The target was a ribosomal protein eL8/eL30/eS12/Gadd45 domain-containing protein from Bacillota: MSLDDIRQAKKKTVGTNQTLKALRQPSGRVVCVYVAKDAEPRVTEPVVQLASKLGVPIEWVDTMRQLGKACGIEVGAASACILAE
The binder was a 94-residue minibinder, which started as: SREELYEIARKFIRDLYRKYKKKGSKLKLGPSGGVELDADTYFDIIEDNITKIIYNEGSARELKRFIRRIMKSMDKEEREHFSEFLKEIDEEAQ

The predicted pose of the binder on its target:
Amino acid sequence: MSLDDIRQAKKKTVGTNQTLKALRQPSGRVVCVYVAKDAEPRVTEPVVQLASKLGVPIEWVDTMRQLGKACGIEVGAASACILAE
Amino acid sequence: SREELYEIARKFIRDLYRKYKKKGSKLKLGPSGGVELDADTYFDIIEDNITKIIYNEGSARELKRFIRRIMKSMDKEEREHFSEFLKEIDEEAQ
């Protein structure tokens, strides 16, 4: 998975709490989680731990700025995910 | 201090939430060409950014820069209200 994949995704979440909610949904099908390396670890660690527990792939992104831009927002994003259609 | 900057940032988020909840309108990030977001997503993104700024070097300058970016999408009355947070940050950045 690449940044182009989340840029083009029709179903996605942006933001750590929204991504955690998606991972927790029994009927939610999270395809991939994106996590920014420069985000505060206490913000992103719960996403990393839950995605790992569920076997959901984690794509690491160098900066929040890069992930935010890929998600179509004009500020940084700490985490995001792609949802199955 | 970092804790004092964080408290100012929490008040900023609280006031921002109250304003948008009352208006019931979609929220927009960034100045020109911003994306409309539902409130839960909007505030989730803002909290993630503020947390990095506060805990990843405790920079009053970066917090002011972020708040100014959010304020660019506001009308004149809102900008006047929220500009008070910039003054509070300056007072804490002794």
């Amino acid at each position: 998975m690449s940044l182009d994949d989340i840029r083009q995704a029709k179903k996605k979440t942006v933001g750590t709490n929204q991504t955690l909610k998606a991972l927790r949904q029994p009927s939610g099908r999270v395809v991939c989680v994106y996590v920014a390396k420069d985000a505060e670890p206490r913000v992103t660690e719960p996403v990393v731990q839950l995605a790992s527990k569920l076997g959901v792939p984690i794509e690491w992104v160098d900066t929040m700025r890069q992930l935010g831009k890929a998600c179509g927002i004009e500020v940084g994003a700490a985490s995001a995910c792609i949802l199955a259609e | 201090s970092r804790e004092e900057l964080y408290e100012i940032a929490r008040k900023f988020i609280r006031d921002l939430y109250r304003k948008y909840k009352k208006k019931g309108s979609k929220l927009k990030l960034g100045p020109s060409g911003g994306v409309e977001l539902d409130a839960d997503t909007y505030f989730d993104i803002i909290e993630d950014n503020i947390t990095k700024i506060i805990y990843n070097e405790g920079s009053a300058r970066e917090l002011k820069r972020f708040i100014r970016r959010i304020m660019k999408s506001m009308d004149k009355e809102e900008r006047e209200h929220f500009s008070e947070f910039l003054k509070e940050i300056d007072e804490e950045a002794q």

The modelled site on the target ran from Val14 to Gln18, through Lys37 to Val43, and on to Met64 and the stretch from Gly72 to Ala78. It mixed small and greasy residues (Val14, Val43, Ile73, Val75) with acidic ones (Asp38, Glu40, Glu74) and exposed backbone. In the starting design, helix 2 of the binder covered much of this surface: its Asp44 and Asp48 met the target around Thr16, Asn49 met Gly76, and Lys52 paired with Asp38. Binder Leu29, on strand 1, lay against Ile73, while Phe66 and Arg69 on helix 3 sat near Val75 and Glu74. Everything said here about structure and binding was inferred by computation, and none of it was observed in an experiment.

The first mutant carried p.Leu29Tyr on strand 1. With this substitution, the binder was expected to bind less tightly, so the parent stayed as it was. Leu29 had rested against target Ile73, whereas Tyr29 held no steady contact with the target. Tyrosine is bulkier than leucine and has a polar hydroxyl, which may have suited this greasy spot less well.

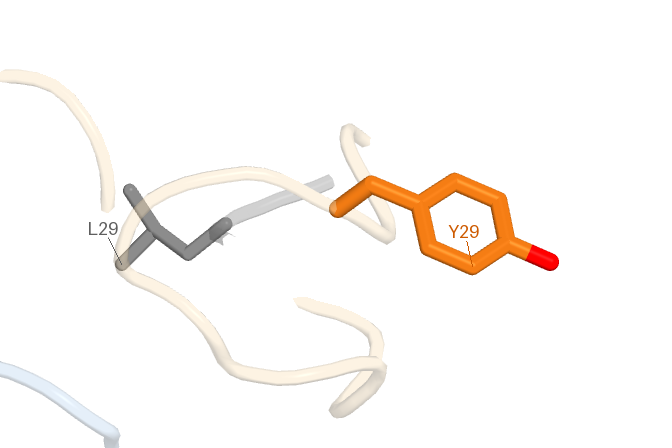
Close-up of p.Leu29Tyr, with the old side chain in gray and the new one in orange; no target residue was close enough to be drawn. The close-ups each come from a single predicted structure, whose polar contacts are dashed; the text goes by what most predictions agree on, which may be fewer bonds.

The next mutant combined p.Pro31Arg, in a loop, with p.Lys52Leu on helix 2. Against the parent, the pair was predicted to leave the binder a much poorer one, and neither was kept. Pro31 had only grazed target Glu74, but Lys52 had formed a salt bridge with Asp38 and lain against Met64. The mutant gave no reliable docked arrangement, so its new contacts could not be read. Leucine offers nothing polar to Asp38, a likely part of the problem, though the two substitutions were not separated.

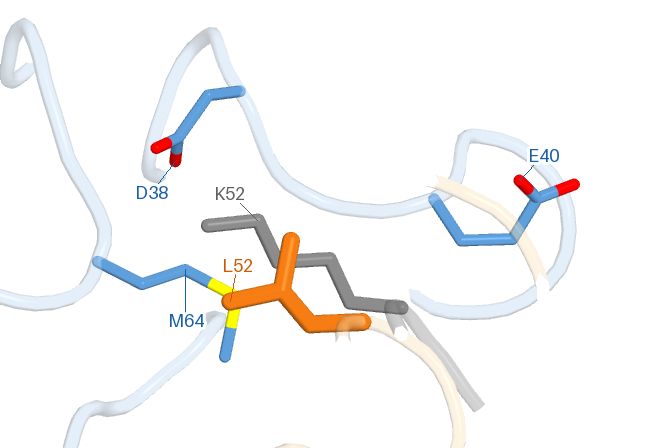
Close-up of p.Lys52Leu, with target residues Asp38, Glu40 and Met64.

A single substitution followed on helix 2, p.Asn56Arg. Following it, the complex with the target was predicted to be more stable, and Arg56 was carried into the new parent. Asn56 had only brushed Asp38 and Glu40. Arg56 hydrogen-bonded to the backbone of Ala39 and lay against Ala39, Glu40 and Pro41. The longer, positively charged side chain probably suited a place beside acidic Glu40, and the gain outweighed the loss of Leu29's contact with Ile73 and Arg69's with Val75.

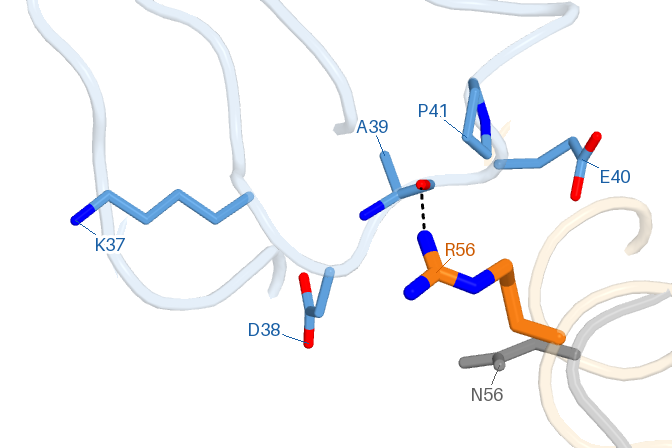
Close-up of p.Asn56Arg, with target residues Lys37, Asp38, Ala39, Glu40 and Pro41.

Four helix 2 substitutions came together in the next mutant: p.Asp40Glu, p.Asp44Glu, p.Asn49Ala and p.Lys52Met. Predicted binding strength seemed far lower than for the parent, which was retained. Asp44 had hydrogen-bonded to Asn17 and to the backbone of Thr16, Asn17 and Gln18; Asn49 had done so to the backbone of Gly76; Lys52 had paired with Asp38; Asp40 had merely touched Gln18. No dependable pose emerged to show what replaced them. Alanine and methionine cannot supply the hydrogen bond or the charge they displaced, which may have contributed, but the blame could not be divided.

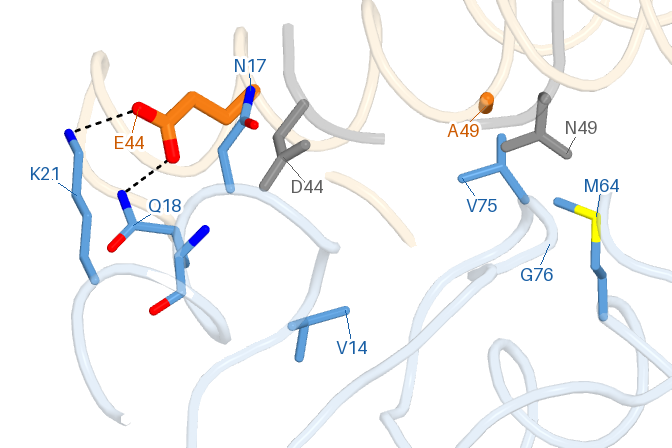
Close-up of p.Asp44Glu and p.Asn49Ala, with target residues including Asn17, Gln18, Val75 and Gly76.

The next mutant tested p.Asp48Tyr alone. With it, the binder was expected to bind far less tightly, and Asp48 remained. The aspartate had hydrogen-bonded to Thr16, through both its side chain and its backbone, and to the backbone of Ala78. Tyr48 lay against Thr16, Val43 and Ala78 and hydrogen-bonded to Asn17 instead, while neighboring Asp44 lost some of its own hydrogen bonds. The likeliest reason is that a large aromatic ring could not stand in for a small, charged side chain at Thr16.

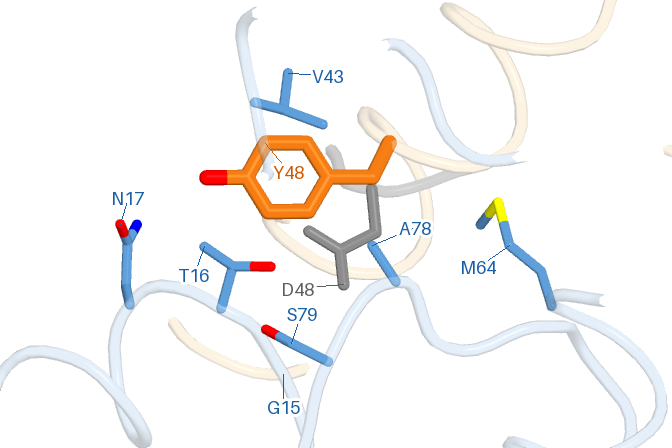
Close-up of p.Asp48Tyr, with target residues including Thr16, Asn17, Val43 and Ala78.

Then p.Leu29Tyr returned, this time with p.Lys52Gln. Against the parent, the two were predicted to leave the binder a poorer one, and both were dropped. Tyr29 kept the contact with Val75 that Leu29 had made. Gln52 gave up the salt bridge with Asp38 but hydrogen-bonded to the backbone of Asp38 and Glu40. Since Tyr29 had also lowered predicted binding alone, it may account for some of the loss; the effect of Gln52 stayed unclear.

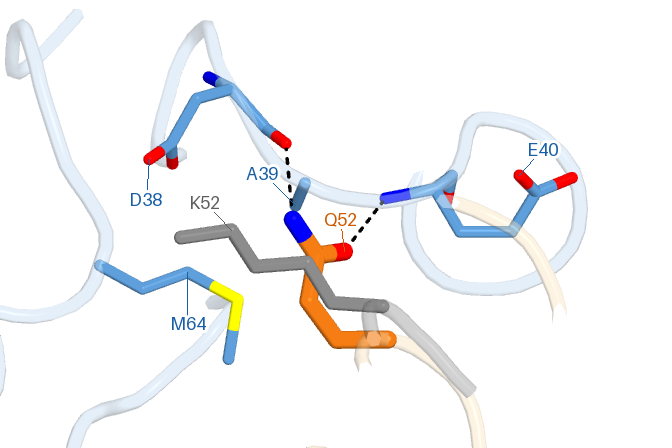
Close-up of p.Lys52Gln, with target residues Asp38, Ala39, Glu40 and Met64.

The next mutant joined p.Val35Ile on strand 2 to p.Thr51Ala, p.Lys52His and p.Tyr55Phe on helix 2. Following these, the complex was predicted to be more stable, and all four entered the parent. Ile35 settled against Gly72, which Val35 had only grazed. Ala51 touched Glu40 where Thr51 had touched Val43, and Phe55 kept the tyrosine's contacts with Glu40 and Arg42. His52 lost the salt bridge but hydrogen-bonded to the backbone of Asp38 and stayed against Met64. Elsewhere, binder Glu3 gained a salt bridge with Arg42. The polar link to Asp38 may have made the lost ion pair affordable, but no single substitution earned the credit.

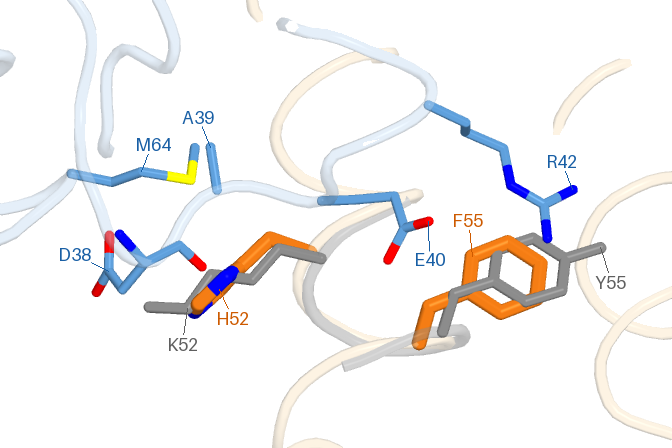
Close-up of p.Lys52His and p.Tyr55Phe, with target residues Asp38, Ala39, Glu40, Arg42 and Met64.

Two substitutions away from the interface came next, p.Ile8Lys on helix 1 and p.Met74Ala in a loop. Predicted binding strength seemed higher than for the parent, and both were adopted. Neither position had a steady target contact before or after, and the one change seen at the interface was a loss, the salt bridge between binder Arg69 and target Glu74. The contacts therefore do not explain the improvement.

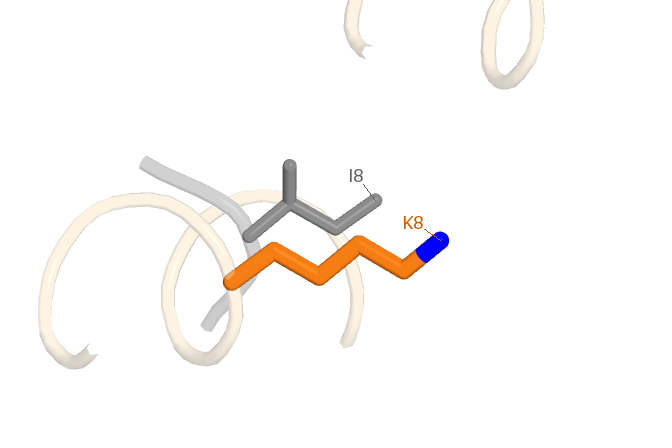
Close-up of p.Ile8Lys; no target residue was close enough to be drawn.

Next came p.Lys28Arg on strand 1 with p.Ile54Val on helix 2. With both, the binder was expected to bind about as tightly, so neither was carried forward. Neither position touched the target in either version. Both swaps were also conservative, one positive charge for another and one greasy side chain for a slightly smaller one, which fits the flat result.

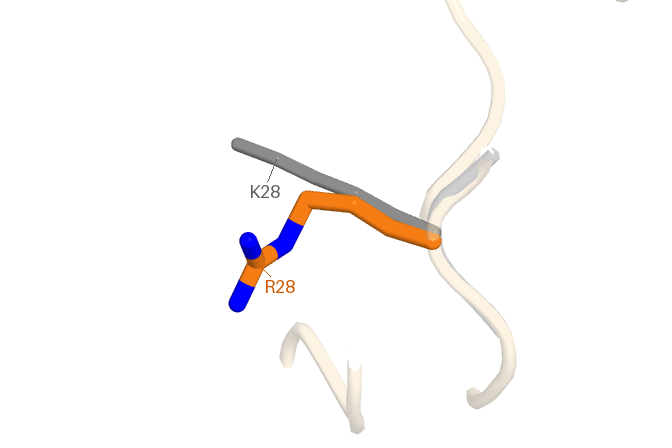
Close-up of p.Lys28Arg, made alongside p.Ile54Val; no target residue was close enough to be drawn.

The following mutant held p.Lys28Arg by itself. Against the parent, it was predicted to leave the binder essentially unchanged, and Lys28 stayed. Again the position had no steady contact with the target, and the positive charge was preserved, so little difference would be expected.

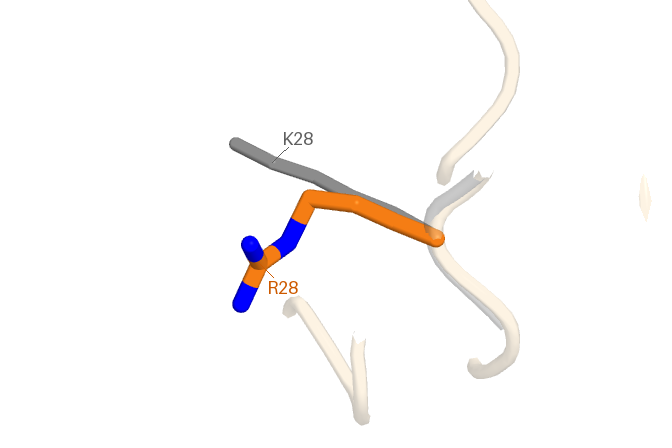
Close-up of p.Lys28Arg alone; no target residue was close enough to be drawn.

Four scattered substitutions followed: p.Ser32Lys, p.Asp48Gly, p.Glu57Gly and p.Ile67Val. Following them, the complex was predicted to be less stable, and none was kept. Ser32 had hydrogen-bonded to Glu74 through both backbone and side chain; Lys32 only skimmed it. Gly48 lost the hydrogen bonds to Thr16 and the contacts with Val43 and Ala78. Positions 57 and 67 had no steady contacts. Glycine has no side chain to replace what Asp48 did, a plausible share of the loss.

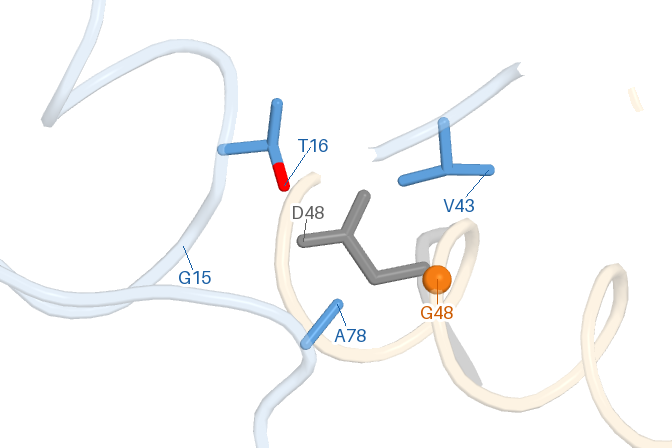
Close-up of p.Asp48Gly, with target residues Gly15, Thr16, Val43 and Ala78.

The next mutant paired p.Leu29Ala with p.Asp48Ser. Predicted binding strength seemed far lower than for the parent, which stood. Leu29 had lain against Ile73 and Val75; Ala29 instead shared a backbone-to-backbone hydrogen bond with Glu74. Ser48 merely grazed Val43, Met64 and Ala78, without the hydrogen bonds to Thr16. Both new side chains were smaller, and serine also lacked the charge, so both may have contributed.

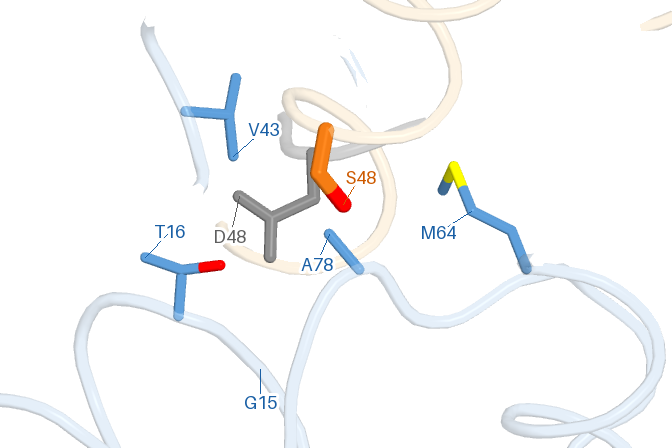
Close-up of p.Asp48Ser, with target residues Gly15, Thr16, Val43, Met64 and Ala78.

Another mutant brought together p.Gly30Phe, p.Ile35Asn, p.Asn49Tyr and p.His52Gly. With these, the binder was expected to bind far less tightly, and none was retained. Some contacts were gained: Phe30 lay against Val75, Asn35 hydrogen-bonded to the backbone of Gly72, and Tyr49 kept its hydrogen bond to the backbone of Gly76 while reaching Met64. Gly52, however, lost the link to Asp38 and the contact with Met64, and Leu29, Pro31 and Ser32 each lost a contact. The missing side chain at position 52 may have mattered, but the set cannot be untangled.

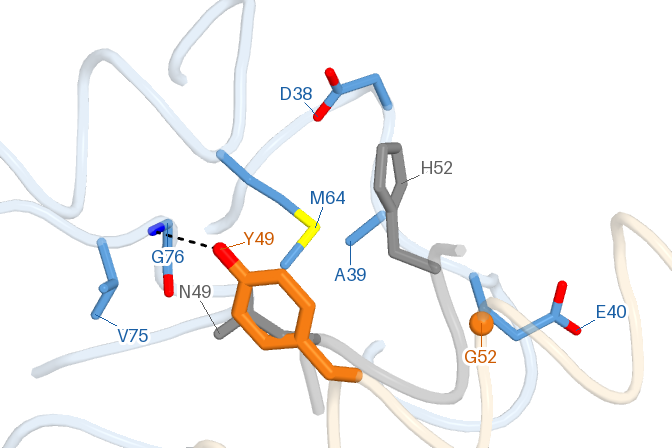
Close-up of p.Asn49Tyr and p.His52Gly, with target residues including Asp38, Met64, Val75 and Gly76.

Next, p.Ser25Ala, p.Leu27Val, p.Leu29Ala and p.Tyr42Phe were made together. Against the parent, they were predicted to leave the binder a much poorer one, and all were set aside. Positions 25, 27 and 42 had no steady target contact before or after. Ala29 lost Leu29's hold on Ile73 and Val75, probably because it was too small, and the backbone hydrogen bonds from Ser32 to Glu74 and from Asp40 to Gln18 also went.

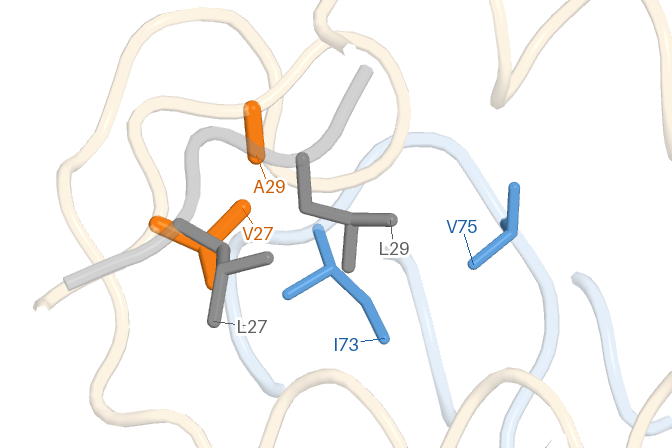
Close-up of p.Leu29Ala and p.Leu27Val, with target residues Ile73 and Val75.

The next combination was p.Leu29Phe, p.Ala51Ser, p.Phe55Leu and p.Phe66Arg. Following it, the complex was predicted to be less stable, and the parent was kept. Phe29 held Val75 but not Ile73, Ser51 only skimmed Glu40 and Val43, Leu55 let go of Arg42, and Arg66 barely met Val75, where Phe66 had rested. Ser32 also lost its hydrogen bonds to Glu74. A charged arginine is a poor match for greasy Val75, one possible factor among several.

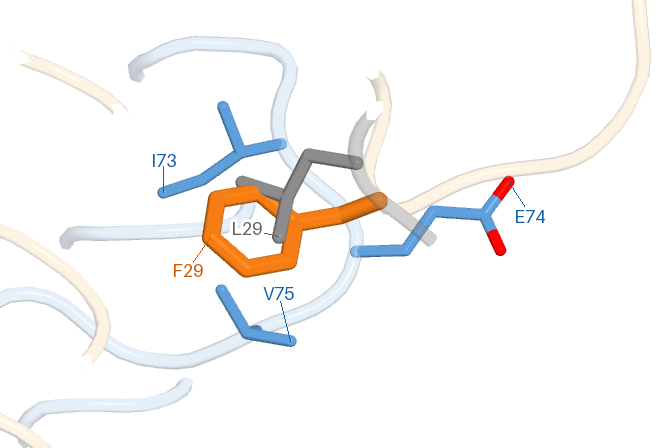
Close-up of p.Leu29Phe, with target residues Ile73, Glu74 and Val75.

The next mutant combined p.Leu29Ala with p.Phe82Leu on helix 4. Predicted binding strength seemed far lower than for the parent, and neither substitution was adopted. Ala29 still touched Ile73 and shared a backbone hydrogen bond with Glu74, but it no longer reached Val75. Position 82 had no steady target contact in either version. The smaller side chain at 29 again looks a likely contributor.

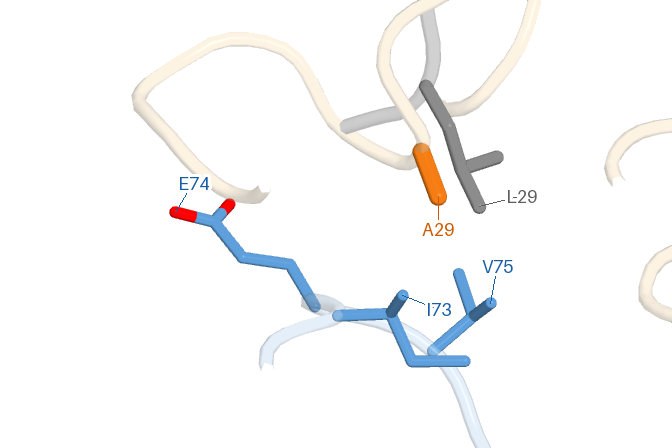
Close-up of p.Leu29Ala, with target residues Ile73, Glu74 and Val75.

The overall best was therefore the parent that had gained p.Ile8Lys and p.Met74Ala, on top of Arg56 and the group of four at positions 35, 51, 52 and 55. It was predicted to bind far better than the starting design: SREELYEKARKFIRDLYRKYKKKGSKLKLGPSGGIELDADTYFDIIEDNIAHIIFREGSARELKRFIRRIMKSADKEEREHFSEFLKEIDEEAQ

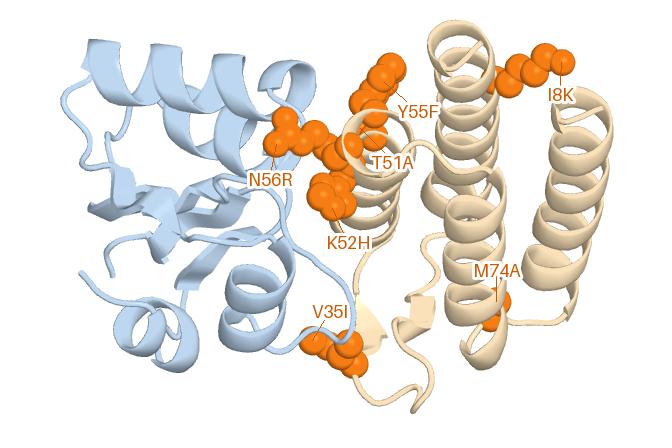
The whole complex, with the target in pale blue, the binder in pale orange and the side chains that differ from the start as orange spheres.

For this target, the predictions favored a binder whose helix 2 carried most of the polar work. Asp48 was the clearest case: a small, acidic side chain suited Thr16, tyrosine alone was costly, and glycine and serine appeared only in weaker combinations. Asp44 and Asn49 made hydrogen bonds near Asn17 and Gly76 and are best left alone, though their replacements were never tested singly. Position 56 favored a long, positive arginine beside Glu40. Position 52 seemed to want a side chain with a polar link to Asp38; histidine and lysine both served, while leucine, methionine and glycine all came in much weaker mutants.

On strand 1, position 29 favored leucine against Ile73 and Val75. Tyrosine was worse alone, and alanine and phenylalanine appeared only in poorer combinations. With less certainty, Ser32 should stay small and polar near Glu74, and Phe66 should stay greasy near Val75. Lys28 tolerated arginine, and the benefit of the changes at positions 8 and 74 remains unexplained by contacts.